Mutations in an antibody Fv designed against an XRE family transcriptional regulator

The target is a bacterial XRE family transcriptional regulator: MNEPLTEHLLSELVNSPDPKAFVESRTFDAPTLTEYLNRLLQDRGMKYKEVARAADLDETYAWYIFAGRRNPTRNKLLQIAFGMRLTVQETQRLLQAGGISRLYPKNRRDAIIIYSLQKGATLLQAEGELYGFGEQTIIEN

The starting Fv, numbered sequentially along each chain: VH: EVQLVESGGGLVQPGRSLKLSCLASGSSISDFQLKWIRQAPGKGLEWVASIFPSSDKIYYADTVKGRFTISRDNARNTLYLQMTSLRSEDTALYYCAAFWFGRGGRLRGFWGPGTVVTVSS VL: EIVLTQSPTTMAASPGEKVTLNCLASSSIYMITWYQQKSGASPKLWIYGSSRLASGVPNRFSGSGSGTSYSLAISSMEAEDVATYYCLHHSRYGRWTFGAGTKLELK

Folding the sequences together gives this model.
Amino acid sequence: MNEPLTEHLLSELVNSPDPKAFVESRTFDAPTLTEYLNRLLQDRGMKYKEVARAADLDETYAWYIFAGRRNPTRNKLLQIAFGMRLTVQETQRLLQAGGISRLYPKNRRDAIIIYSLQKGATLLQAEGELYGFGEQTIIEN
Amino acid sequence: EVQLVESGGGLVQPGRSLKLSCLASGSSISDFQLKWIRQAPGKGLEWVASIFPSSDKIYYADTVKGRFTISRDNARNTLYLQMTSLRSEDTALYYCAAFWFGRGGRLRGFWGPGTVVTVSS
Amino acid sequence: EIVLTQSPTTMAASPGEKVTLNCLASSSIYMITWYQQKSGASPKLWIYGSSRLASGVPNRFSGSGSGTSYSLAISSMEAEDVATYYCLHHSRYGRWTFGAGTKLELK
């Protein structure tokens, strides 16, 4: 969901003469985390095992995430984003689907992550940038 | 196994220039964060400069900014430190160091043996 | 700018003793890195991320701390642990700041 659509819906709701009716009359189609993750796998022709390897995740834990049996942290979703080589937009949707705060470009750690995704950096390349700037790394081992 | 070897140190008079080199072997330096660190005789460690893999992120200690230039040549697997306007306070053993993240998100770091720079009349 | 104060400046320990080396930051920081330097040798990465042991570091070593107070501990001193230990802070702007070091000697 991009910013203009969100602002439009917010304005429509705020200005509604009957906000309860607005909510009741609309279909809210945002995918669950599991639905979005599996769509991304399908679109890329990837298996969760391949993602786990590229994301430096334990395979069993990755299965739990893709099966909807674990609530991953922000950092775990970022590992997946790099492992699947997601765009910035896809990564923002992934975080949102997980109910987790989006990457915020005025936060320096997040700006480094955004830049790394934009240039197609690997997870380990992003780790190096974060470490070098004294920011918290993504892999929490 | 990654190895780093510094060269180019020597005895120079104040105000002169030196160029240090650090040749890496055992792996490409393309993804390495590279640094110069120095240690004056009998003293602790002092960071001098850093260059990130992109080569567009370069940082210097305030004591050397404007006088020293760090650069890298990934094709030759070499890190450089161009030093100008040298002062007696720059006398030290100069280390090059490389840092990267390996499998499991584990930090790897390796330092060369260093090259001695003596600035004296 | 962050100043790291290491204490004690010099410490002696007998084989088998527990050793604790301290690093105090002038203001709150997110993490610390420790280096070991033996006499006549290059520094070696020892502990990073405040508590993660670098490759090849014996399990008798540990790191801990948060905020302004950080430490490196050795559960049982061995002769090979004789070295100078430096703490290091990575600033937000790519700058590195070392402490002055603690020299650990065998008693």

All structures are computed, and each mutation's effect is inferred from a prediction rather than measured.

The first candidate carries VL M31F+R92S. VL M31 rests against target Y131 and G134, while the backbone of VL R92 hydrogen-bonds to target R108. The pair ranks better and becomes the current lead. The phenylalanine also reaches target E135, and the serine lies against R108 and forms a backbone hydrogen bond with target F133. Broader aromatic coverage or one less positive charge near R108 could explain the gain.

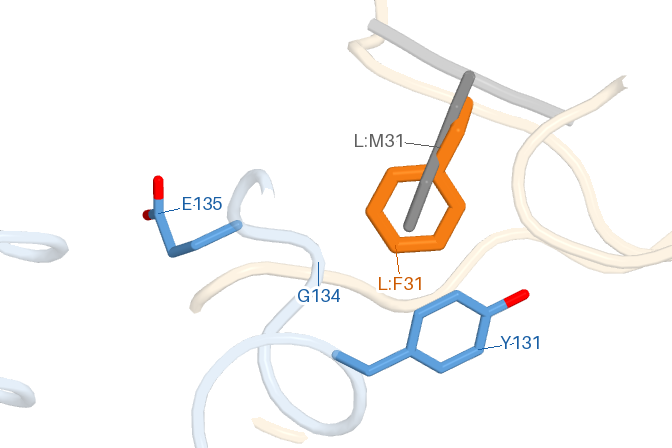
VL M31F beside target Y131, G134 and E135, with the old side chain gray, the new one orange and target residues blue. Only one of the repeated predictions is pictured each time, with dashes for its possible hydrogen bonds; the discussion ignores those that don't recur across predictions.

VH F101G removes a CDR-H3 ring that lies across target L124, E127, G128 and Y131. This candidate is expected to be a much weaker binder, and the model cannot place it reliably. The ring probably anchors the loop by covering helical surface that G128, having no side chain, leaves open.

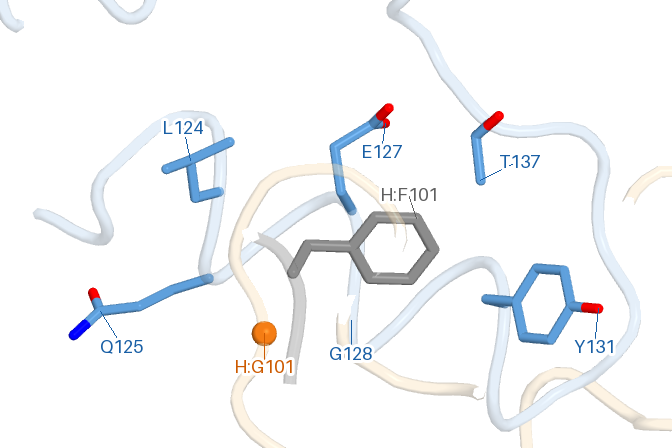
VH F101G, overlaid on the earlier pose, with target L124, E127, G128 and Y131.

In VH G105V + VL F31L, the glycine only grazes target D56, L124 and I139, whereas the phenylalanine covers target Y131, G134 and E135. The candidate falls far behind in the prediction. Its binding geometry is uncertain, so a constrained loop cannot be distinguished from lost aromatic packing as the cause.

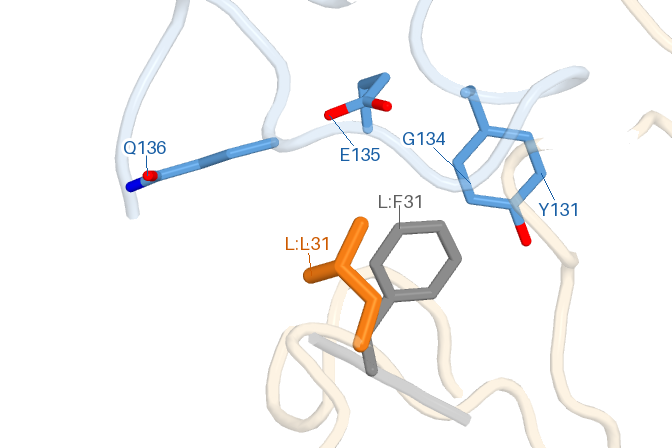
VL F31L near target Y131, G134, E135 and Q136.

VH P53S+K57F alters CDR-H2, where the proline makes no lasting contact and the lysine forms a salt bridge with target E129 and touches target F133. The result is expected to be a much stronger binder and takes over as the current lead. VH S53 hydrogen-bonds to E129, and VH F57 packs against target Y115, E129 and F133. Neighboring VH S54 also engages Y115 and E129. Together, the mutations seem to replace an ion pair with a better fit of aromatic packing and hydrogen bonds.

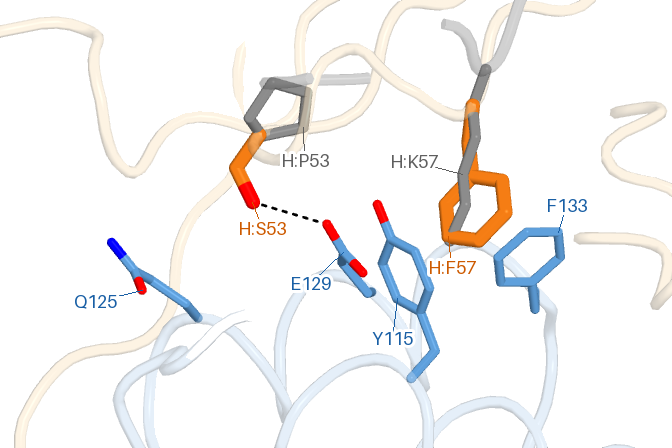
VH P53S+K57F with target Y115, Q125, E129 and F133.

VH D31S+F101L replaces an aspartate hydrogen-bonded to target Q125 and the ring over target E127, G128 and Y131. By the model, this candidate is far less likely to bind. The serine loses Q125, the leucine misses G128, and VH S54 loses its hold on target Y115 and E129. Both replacements may be too small for their sites.

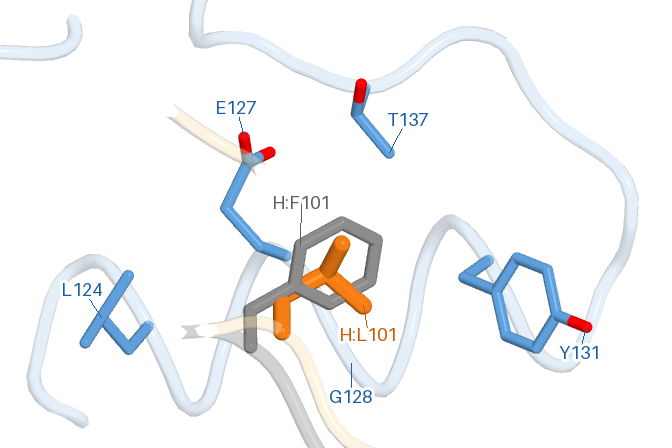
VH F101L with target L124, E127, G128, Y131 and T137.

VH F57R + VL F31L exchanges two rings, the first against target Y115, E129 and F133, the second against target Y131, G134 and E135. It ranks much worse. The arginine restores the salt bridge to E129 and still touches both aromatics, but VH S53 and S54 lose hydrogen bonds to E129, and the leucine retains only E135. Charge pairing apparently cannot offset these combined losses.

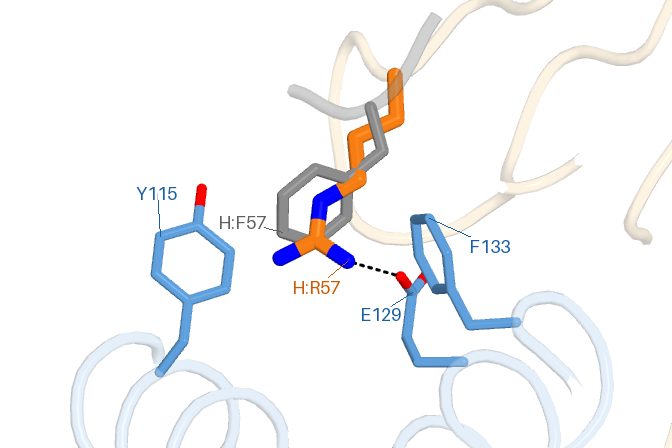
VH F57R with target Y115, E129 and F133.

VH R103P removes an arginine that hydrogen-bonds to the backbone of target R53 and pairs with target D56. The mutation is predicted to be harmless but no improvement, and is not kept. Proline merely brushes target D56 and L124, suggesting that the lost polar contacts contribute little, as is common when water competes for them.

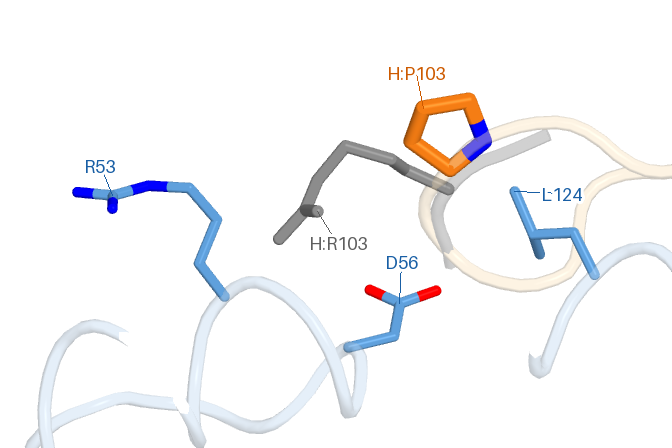
VH R103P with target R53, D56 and L124.

VL Y30N+Y93F changes one tyrosine lying against target E135 and Q136 and another against target R108. The ranking hardly moves, and the current lead stays. The asparagine hydrogen-bonds to the backbone of target G134, while the phenylalanine makes only slight contact with R108. Either the new bond balances the lost packing, or neither tyrosine matters much.

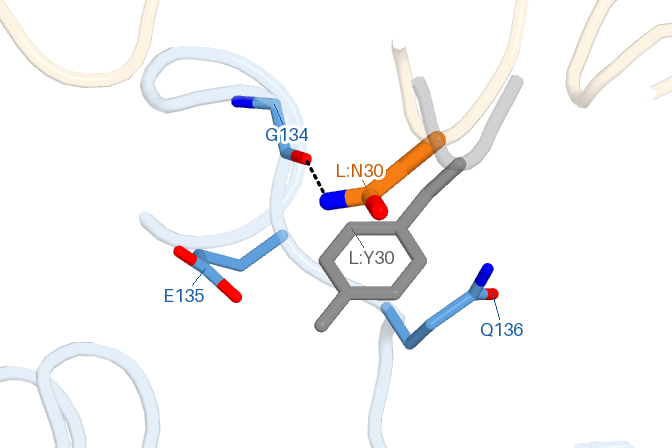
VL Y30N with target G134, E135 and Q136.

VH F101R + VL Y30S replaces the ring on target E127, G128 and Y131 and the tyrosine on target E135 and Q136. The candidate is far less likely to bind, by the model, which finds no dependable placement. Since VL Y30 appeared replaceable, suspicion falls on putting a flexible, charged chain at VH 101, although the pair does not isolate it.

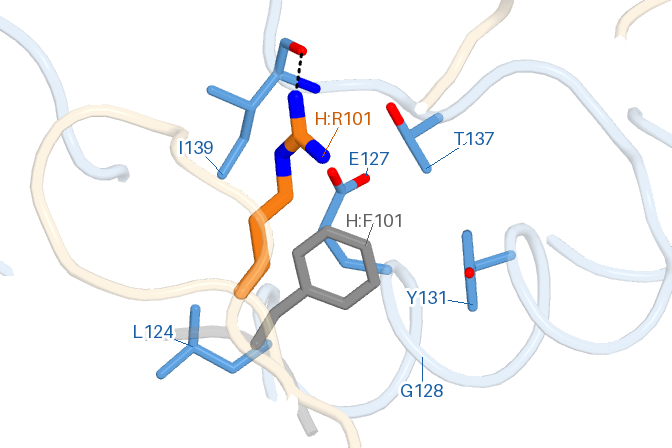
VH F101R with target L124, E127, G128, Y131, T137 and I139.

VH G102T adds a side chain where glycine only skims target D56 and L124. It is predicted to be helpful and joins the current lead. Threonine touches the same residues just as lightly, so contacts do not explain the gain. Its branched side chain may steady the loop next to VH F101.

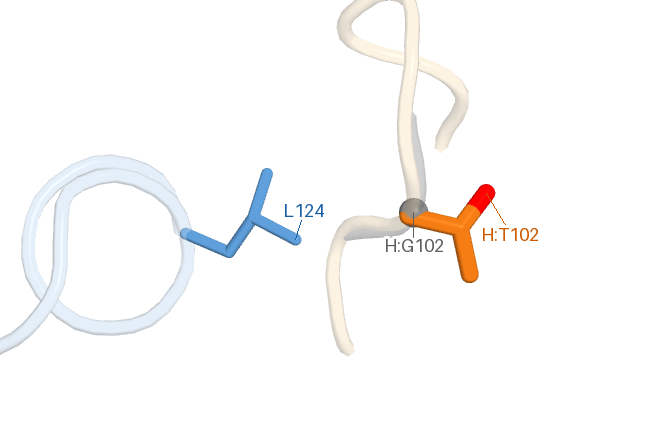
VH G102T near target L124.

In VH Y59R + VL R52N, the tyrosine being replaced leans on target F133 and the arginine on target N141. The candidate comes out about level and is not adopted. VH R59 has no persistent contact and VL N52 scarcely reaches N141. Both original contacts may be dispensable, or rearranged hydrogen bonds to target E129 may compensate.

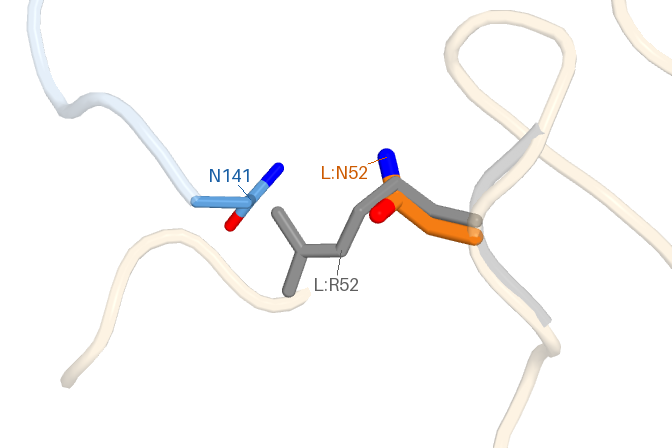
VL R52N near target N141.

VL Y48W enlarges a framework residue that only just meets target Y131. It ranks about the same, leaving the current lead in place. Tryptophan does pack against Y131, and VH F101 gains contact with target L124, but more packing may add little around an already well-covered tyrosine.

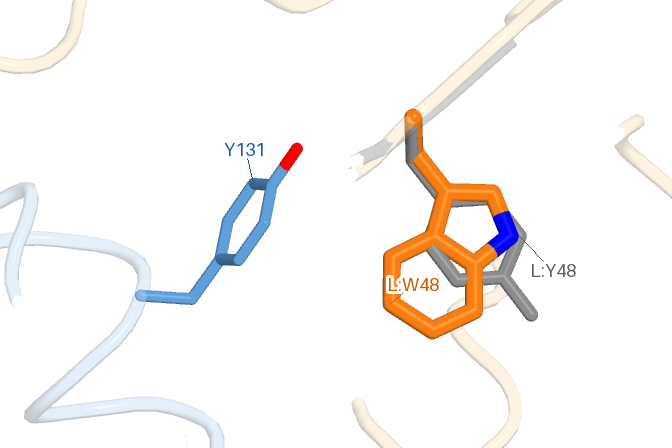
VL Y48W beside target Y131.

VL F31I+S91W swaps the ring over target Y131, G134 and E135 and a serine in faint contact with target G132, F133 and G134. This candidate comes out behind in the prediction. Neither new side chain holds a steady contact, so the tryptophan's bulk seems not to make up for the missing phenylalanine.

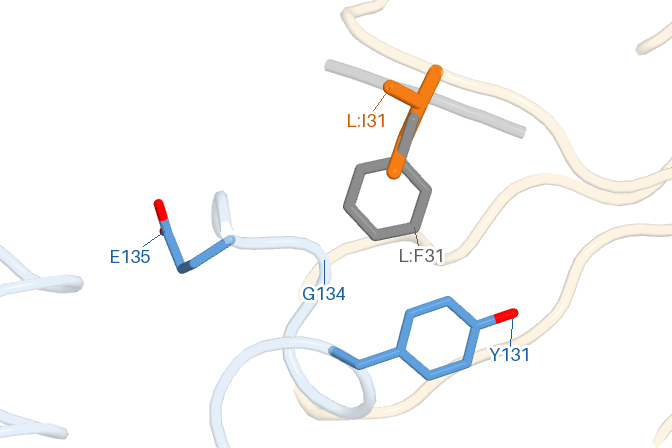
VL F31I with target Y131, G134 and E135.

VH S53G + VL F31L removes a serine hydrogen-bonded to target E129 along with the ring on target Y131, G134 and E135. It is expected to be a weaker binder. The glycine still bonds to E129 through its backbone, but the leucine only grazes G134 and E135. Reduced packing is a plausible cause, though VH S54 also loses a hydrogen bond to E129.

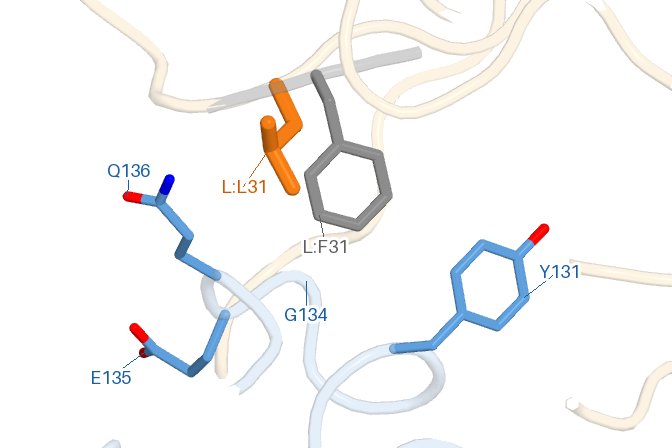
VL F31L with target Y131, G134, E135 and Q136.

The best design combines VH P53S+K57F+G102T with VL M31F+R92S and ranks far better than the start, with a confidently predicted interface: VH: EVQLVESGGGLVQPGRSLKLSCLASGSSISDFQLKWIRQAPGKGLEWVASIFSSSDFIYYADTVKGRFTISRDNARNTLYLQMTSLRSEDTALYYCAAFWFTRGGRLRGFWGPGTVVTVSS VL: EIVLTQSPTTMAASPGEKVTLNCLASSSIYFITWYQQKSGASPKLWIYGSSRLASGVPNRFSGSGSGTSYSLAISSMEAEDVATYYCLHHSSYGRWTFGAGTKLELK

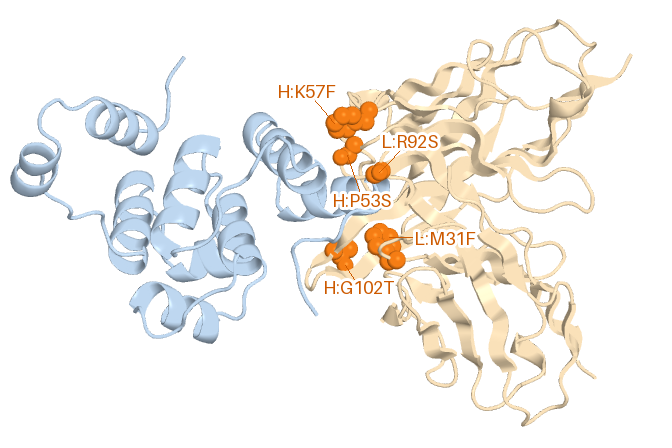
The final complex, with the target pale blue, the binder pale orange and mutated side chains as orange spheres.

The predictions favor a binder that covers the target from E127 to E135, together with Y115, using aromatic side chains. The clearest case is phenylalanine at VH 101, over target G128 and Y131. Phenylalanine is also favored at VH 57, against target Y115 and F133, and at VL 31, against target Y131, G134 and E135, though both were changed only in pairs. Small polar residues at VH 53 and 54 suit target E129, serine at VL 92 fits beside target R108, and threonine is preferred to glycine at VH 102.

The predictions argue against trading these rings for smaller, aliphatic or charged side chains, even to gain a salt bridge with target E129. Extra bulk at VL 48 brings no predicted benefit, while VH 59 and 103 and VL 30, 52 and 93 appear tolerant of the substitutions tried.